The target is a DUF6881 domain-containing protein from bacteria.

Target sequence: MNYILVEWIHDLPDEPSLLLSELDQQQNEVRKIEVFPNGKVGYASSGFEVGGTRLSIEPIPDLNEIASDPQFKPRYISKEEFEKFWNENVIR

Starting minibinder: QNYSILYLMAPILKKGPVLADEGIDTFDEFFEKFKAEFGSEPETERRIKIAVPAALKKIEEARAAAAQ

Here is the predicted structure of the unmutated complex.
Amino acid sequence: MNYILVEWIHDLPDEPSLLLSELDQQQNEVRKIEVFPNGKVGYASSGFEVGGTRLSIEPIPDLNEIASDPQFKPRYISKEEFEKFWNENVIR
Amino acid sequence: QNYSILYLMAPILKKGPVLADEGIDTFDEFFEKFKAEFGSEPETERRIKIAVPAALKKIEEARAAAAQ
């Protein structure tokens, strides 16, 4: 599994400003967290979706492709970093 | 069906110059083309509306540079 965090720089209130994904070897999302400008959090895994967040039906592009648009600032993160976000936001 | 903005942006930016060479280079033309490709679900349409201006801006910049 690879774990990524993407900052999305925009002024849109209804789109996430932070996207975190757990990716399999084919770059398919297995778990996803979206943080919105108002502080609300959406999340998804296989079998459930909360806050309007859904797993992408297509693989996530390589980070180099994502970074080709300066609106996006992607980076790899550790599993531990992802789990911290997940546990802080999914358990309520 | 849902498409991540990360998935949509890359192909729209790559296809934009090719479409522009074929004479397809307005917002409405791009929006209809990509809506037909990715679907018309409201969330997908909103994200196409975000990606299309970025593609058009890159095409305009490239044309301006080539004209100089």

None of these binders has been made or tested; all structures and binding effects are predictions.

## Design 1

The binder edits are G16→A, F31→L, E41→D and P53→E. Of the old residues, only E41, in a loop, holds a steady contact: a salt bridge with target R54.

The design is predicted to bind better and becomes the baseline. None of the new residues steadily touches the target, and the shorter D41 loses the bridge, so contacts do not explain the gain. Replacing glycine and proline within helices may stabilize the fold.

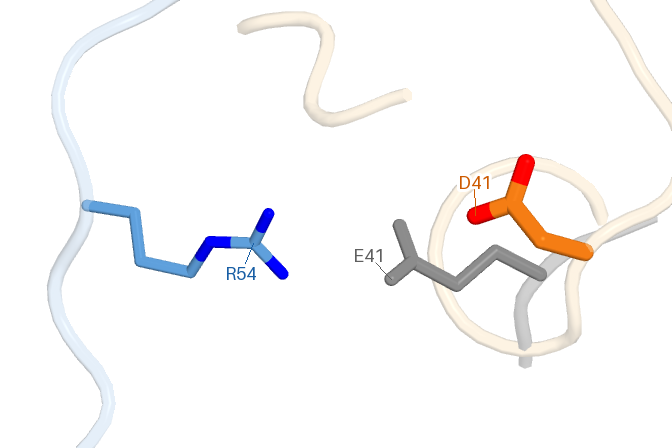
Binder edit E41→D beside target R54, with the old side chain gray, the new one orange and the target blue. These views use one predicted model apiece and draw its polar contacts as dashes; the text goes by what most predictions agree on, which may be fewer bonds.

## Design 2

I5→L and Y7→N alter the binder's first helix, where I5 rests against target W8 and F72, and Y7 against target E58.

Computed binding goes down, and the baseline stays. The binder can no longer be placed reliably, leaving no new contacts to read. The altered branching at position 5 or the missing ring at 7 could be responsible.

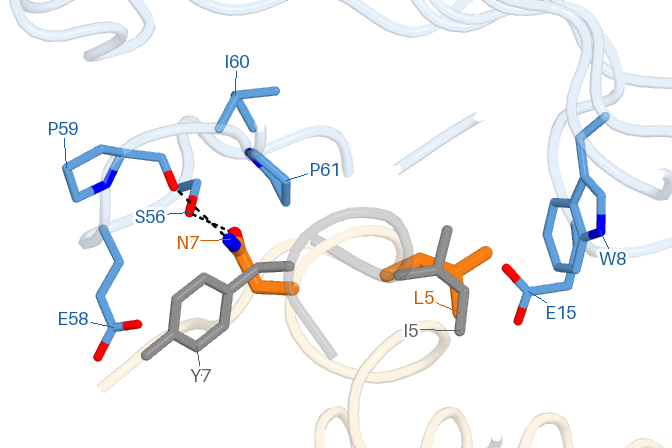
Binder edits Y7→N and I5→L, with target residues including W8 and E58.

## Design 3

This design combines N2→Y, I5→L and R46→K. Binder N2 hydrogen-bonds to the backbone of target R54, L55 and I57. I5 touches target W8 and F72, while R46, in the third helix, meets target D14 and forms a salt bridge with E15.

It is a poorer predicted binder and is dropped. Its position on the target is uncertain. I5→L recurs from design 2, but the accompanying edits prevent singling it out.

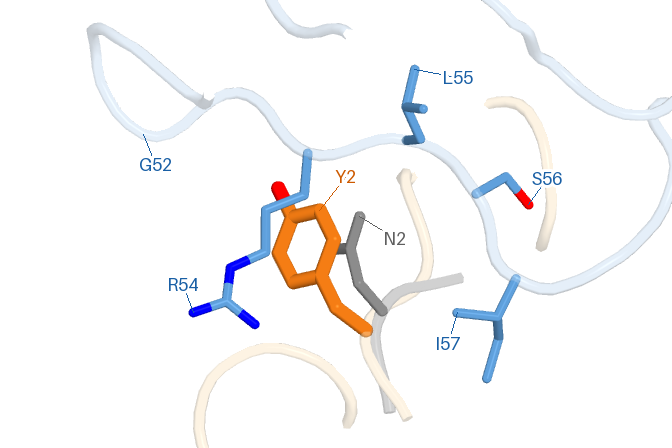
Binder edit N2→Y, with target G52 and R54 through I57.

## Design 4

Here N2→Y comes with Y7→H, M9→Q and R46→Y. In the baseline, N2 bonds to the target backbone around R54, Y7 touches target E58, M9 lies against target D69 and F72, and R46 pairs with target E15.

The design is predicted to bind worse, so no edit is kept. No dependable bound structure emerges, though giving up nonpolar surface and a positive charge together is plausibly costly.

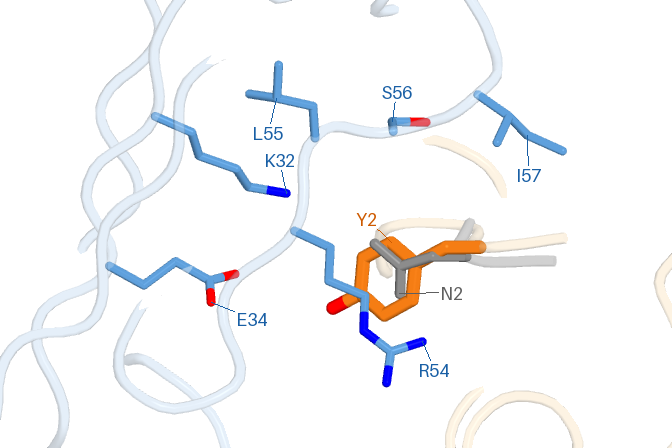
Binder edit N2→Y, with target K32, E34 and R54 through I57.

## Design 5

P11→K and V18→E replace two residues of the binder's first helix that have no lasting contact with the target.

Computed binding goes up sharply, and both edits join the baseline. Neither new side chain steadily touches the target, but contacts appear elsewhere: binder A10 meets target P61, binder R47 forms a salt bridge with target E34, and binder K58 hydrogen-bonds to the backbone of target S68. Proline cannot donate a helical hydrogen bond, so removing it may let the helix seat better, although V18→E could also contribute.

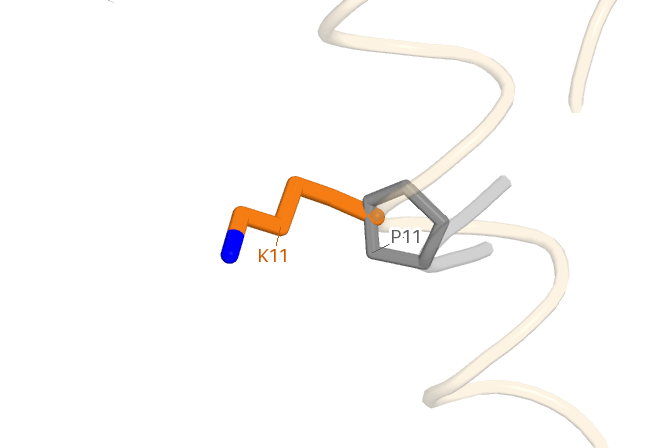
Binder edit P11→K, with no target residue near enough to draw.

## Design 6

The edits are Q1→M, L6→I, L13→A and R46→K. Binder Q1 grazes target R54, and L6 sits in a hydrophobic pocket formed by target V6, I66 and F72. L13 touches target D69, and R46 pairs with target E15.

The result is a poorer predicted binder, and the baseline holds. M1 reaches target I57, I6 adds target P61, and K46 bridges target D14 and E15. However, A13 loses contact, and binder K58 releases target S68 and D69. Those losses may outweigh the additions.

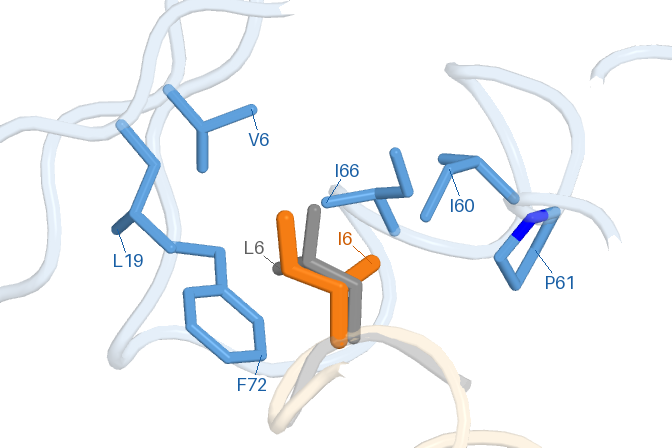
Binder edit L6→I among target V6, L19, I60, P61, I66 and F72.

## Design 7

Y3→F, I5→Q and L6→F cluster near the binder's N-terminus. Y3 lies along target I57 and E58, I5 touches target W8, and L6 fills the pocket.

This design is predicted to bind far worse and is set aside. The binder docks differently: F3 takes over the pocket, F6 shifts toward target W8, P16 and L19, and Q5 has no steady partner. A polar residue probably suits target W8 poorly, and the new rings may favor the rearrangement.

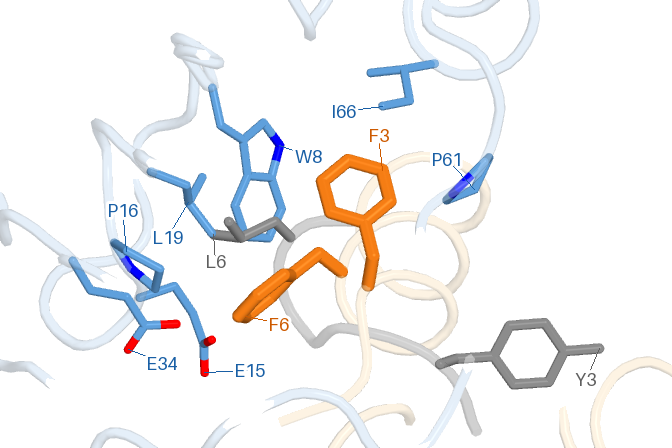
Binder edits L6→F and Y3→F near target W8, P16, L19, P61 and I66, with the old binder overlaid on the new pose.

## Design 8

This design carries N2→Y, Y3→F, L6→I and R47→K. Binder N2 and Y3 follow the target strand from R54 to E58, L6 occupies the pocket, and R47 bridges target E15 and E34.

Computed binding goes down steeply, and the edits are discarded. Y2 and F3 stay on the strand, but I6 loses target F72 while gaining L19 and P61. K47 keeps neither salt bridge, and binder K58 again disengages. Lysine may be unable to span the acids as arginine's broad tip does, though that edit is not isolated.

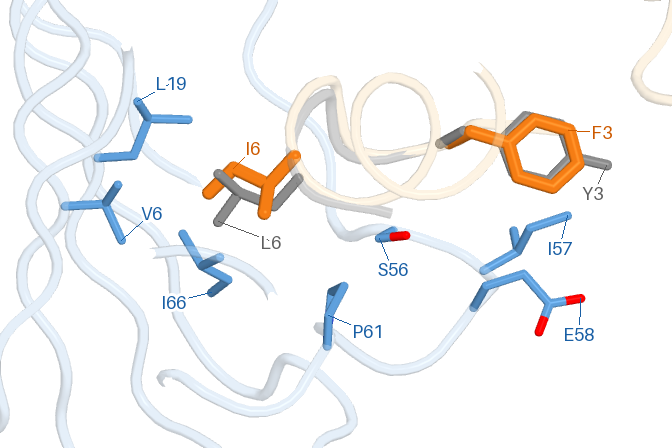
Binder edits L6→I and Y3→F, with target residues including V6, I57, E58 and I66.

## Design 9

Next come Q1→W, S4→H and I50→V. Binder Q1 only brushes target R54, and the backbone of S4 hydrogen-bonds to target S56. I50, in the third helix, nestles against target W8, L12 and E15.

It is a much poorer predicted binder, leaving the baseline unchanged. The binder sits in a different orientation, with W1 on target L19, H4 detached and V50 scarcely reaching target L12. Extra bulk in the loop or reduced bulk at position 50 could drive the shift.

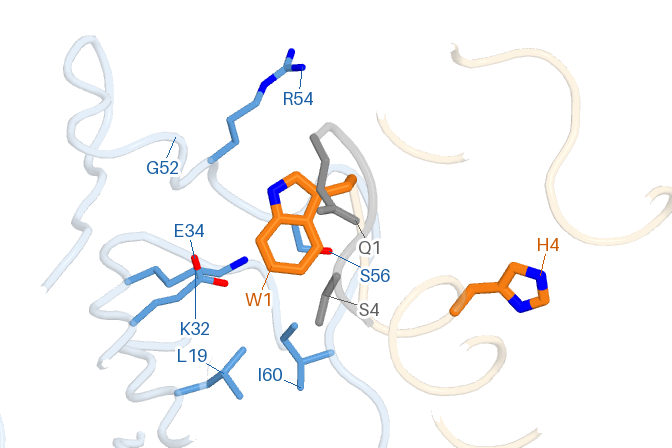
Binder edits Q1→W and S4→H, with target residues including L19, R54 and S56.

## Design 10

Q1→E and M9→E add two acids to the binder. Q1 makes glancing contact with target R54, and M9 leans on target F72.

The design is predicted to bind worse and is not kept. E1 touches target I57. E9 retains target F72 and hydrogen-bonds to Q71, but sits close to the target's negatively charged D69. That repulsion may cost more than the hydrogen bond returns.

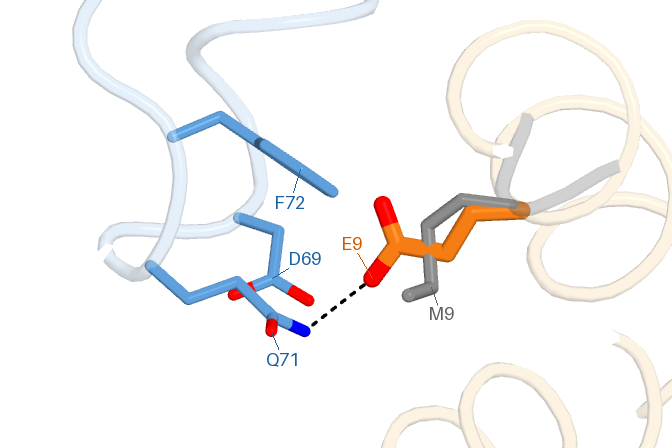
Binder edit M9→E beside target D69, Q71 and F72.

## Design 11

The edits are N2→M, Y3→W and L6→W. Binder N2 contacts target R54 and I57, Y3 covers target I57 and E58, and L6 is in the pocket.

Computed binding goes far down, so the baseline remains. As in design 7, the binder reorients: W3 enters the pocket, W6 moves toward target W8, P16 and E34 and hydrogen-bonds to E15, and M2 leaves the strand. New aromatics at both 3 and 6 seem to encourage this arrangement.

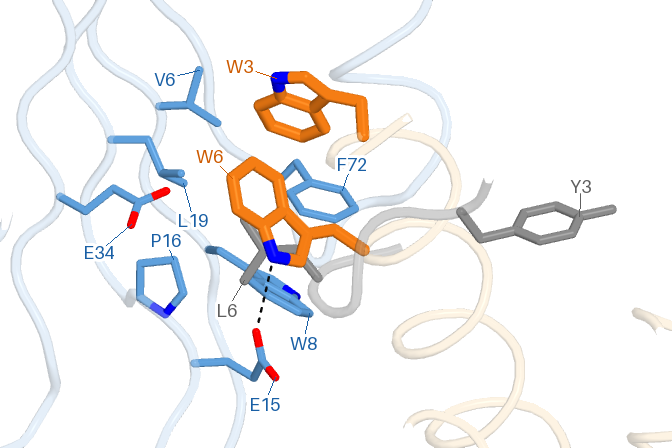
Binder edits L6→W and Y3→W near target V6, W8, E15, L19 and F72, with the old binder overlaid on the new pose.

## Design 12

L6→W and I50→W enlarge two hydrophobic binder residues. L6 touches target V6, I66 and F72, and I50 touches target W8, L12 and E15.

This is a far poorer predicted binder, and neither edit survives. W6 stays in the pocket and spreads to target L19, I60 and P61, while W50 reaches target H10 and hydrogen-bonds to Q71. Binder A10 and K58 lose their contacts, suggesting that the large rings prop the helices away from the target.

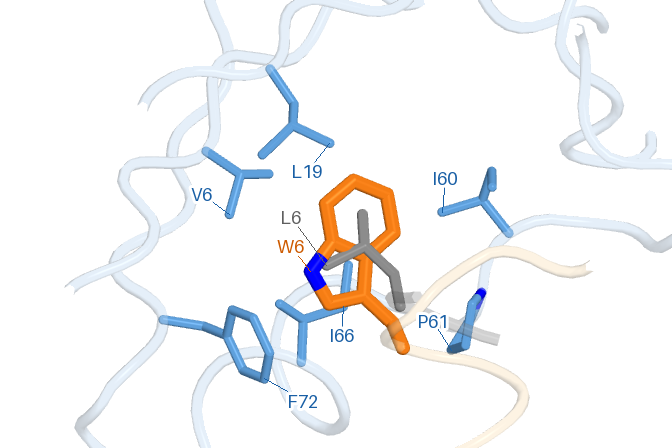
Binder edit L6→W among target V6, L19, I60, P61, I66 and F72.

## Design 13

A36→K, E43→K and A64→K put lysines on the binder's second and third helices. E43 just skims target G52, and neither alanine has a steady contact.

The design is predicted to bind better and becomes the baseline. K43 hydrogen-bonds to the backbone of target G52, while K36 and K64 stay free of the target. The new bond may help, as may the added positive charge near an acidic target.

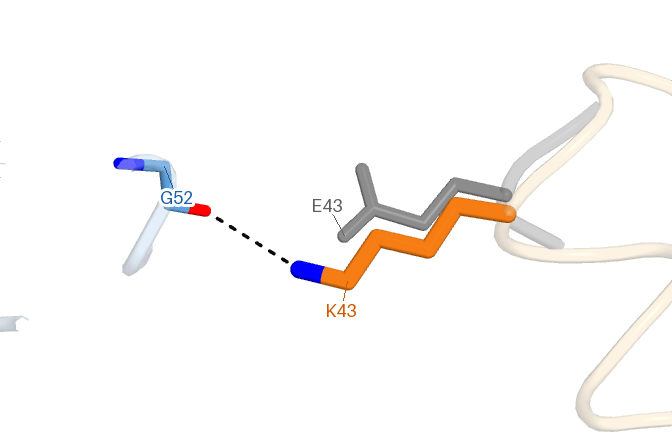
Binder edit E43→K next to target G52.

## Design 14

This design joins N2→M, Y3→R, L6→A and I50→Y. Binder N2 bonds to the backbone of target R54, L55 and I57, and Y3 rests on target I57 and E58. L6 fills the pocket, and I50 meets target W8 and L12.

Computed binding goes down by a wide margin, and the baseline stands. R3 gains a salt bridge with target E58, and Y50 a hydrogen bond to target Q71. However, M2 loses the bonds to target R54 and L55, and A6 reaches only target I66. The new polar contacts probably cannot offset those lost bonds and an underfilled pocket.

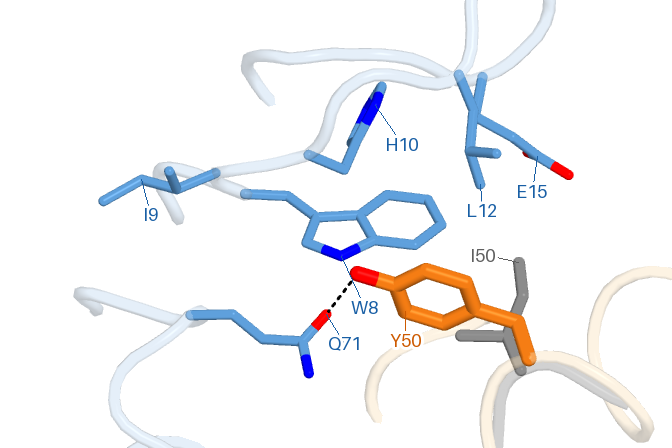
Binder edit I50→Y, with target residues including W8, L12 and Q71.

## Design 15

N2→Y and S4→L change the binder's opening loop, where N2 hydrogen-bonds to target R54, L55 and I57, and S4 to target S56.

The design is predicted to bind much worse and is dropped. Y2 lies against target R54, and L4 against target K32 and S56, but their hydrogen bonds are gone. Binder Y3 and K43 also lose their contacts. Larger side chains apparently keep the loop from lying flush with the strand.

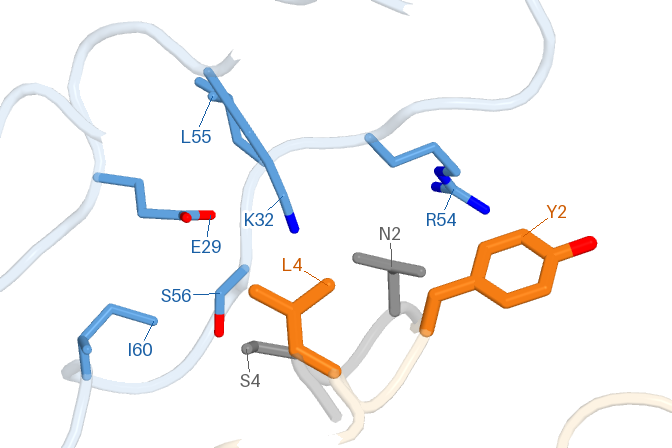
Binder edits N2→Y and S4→L, with target residues including K32, R54, L55 and S56.

## Design 16

The binder receives Y3→K and I5→L. Y3 lies across target I57 and E58, and I5 touches target W8.

It is a far poorer predicted binder, so the baseline is retained. K3 keeps the same partners, L5 adds target F72, and binder L13 touches target D69, while binder R47 loses its packing against target E15. These modest shifts do not explain so large a drop.

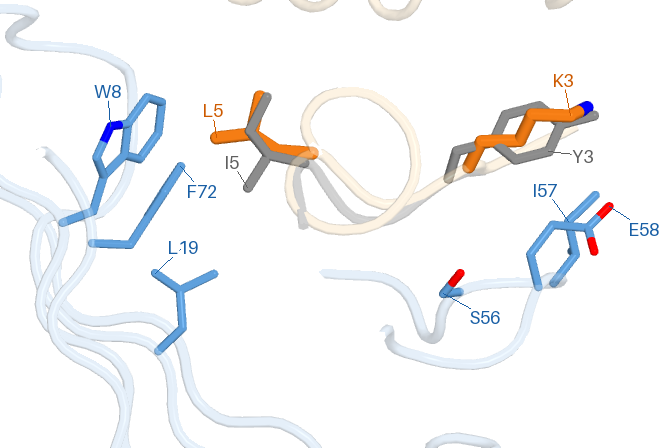
Binder edits Y3→K and I5→L, with target residues including W8, I57, E58 and F72.

## What the predictions favor

The best design is design 13, predicted to bind far better than the start, with a confidently modelled interface. It carries G16→A, F31→L, E41→D and P53→E, then P11→K and V18→E, then A36→K, E43→K and A64→K.

Final sequence: QNYSILYLMAKILKKAPELADEGIDTFDEFLEKFKKEFGSDPKTERRIKIAVEAALKKIEEARKAAAQ

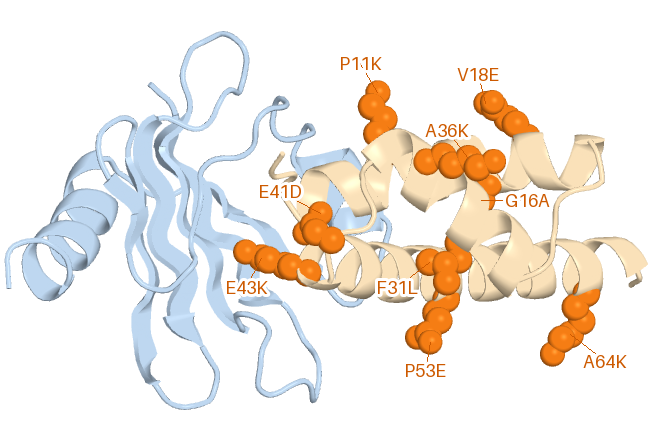
The final complex, with the target pale blue, the binder pale orange and side chains that differ from the start as orange spheres.

The predicted gains come from outside the core interface, in designs that remove helical prolines or add lysines. Because edits always come in groups, preferences at single positions are inferences.

Along the target strand from R54 to E58, the predictions favor small polar residues at binder positions 2 and 4 and tyrosines at 3 and 7. The target's hydrophobic surface calls for medium-sized nonpolar side chains: binder L6 in the pocket of target V6, I66 and F72, binder I5 and I50 on target W8, and binder M9 on target F72. Around these, basic residues fit well, with binder R46 at target E15, R47 spanning target E15 and E34, and K43 and K58 bonding to the target backbone.

The predictions argue against bulky side chains at binder positions 2 and 4, against enlarging, shrinking or rebranching those at 5, 6 and 50, against replacing the arginines, and against placing an acid beside target D69.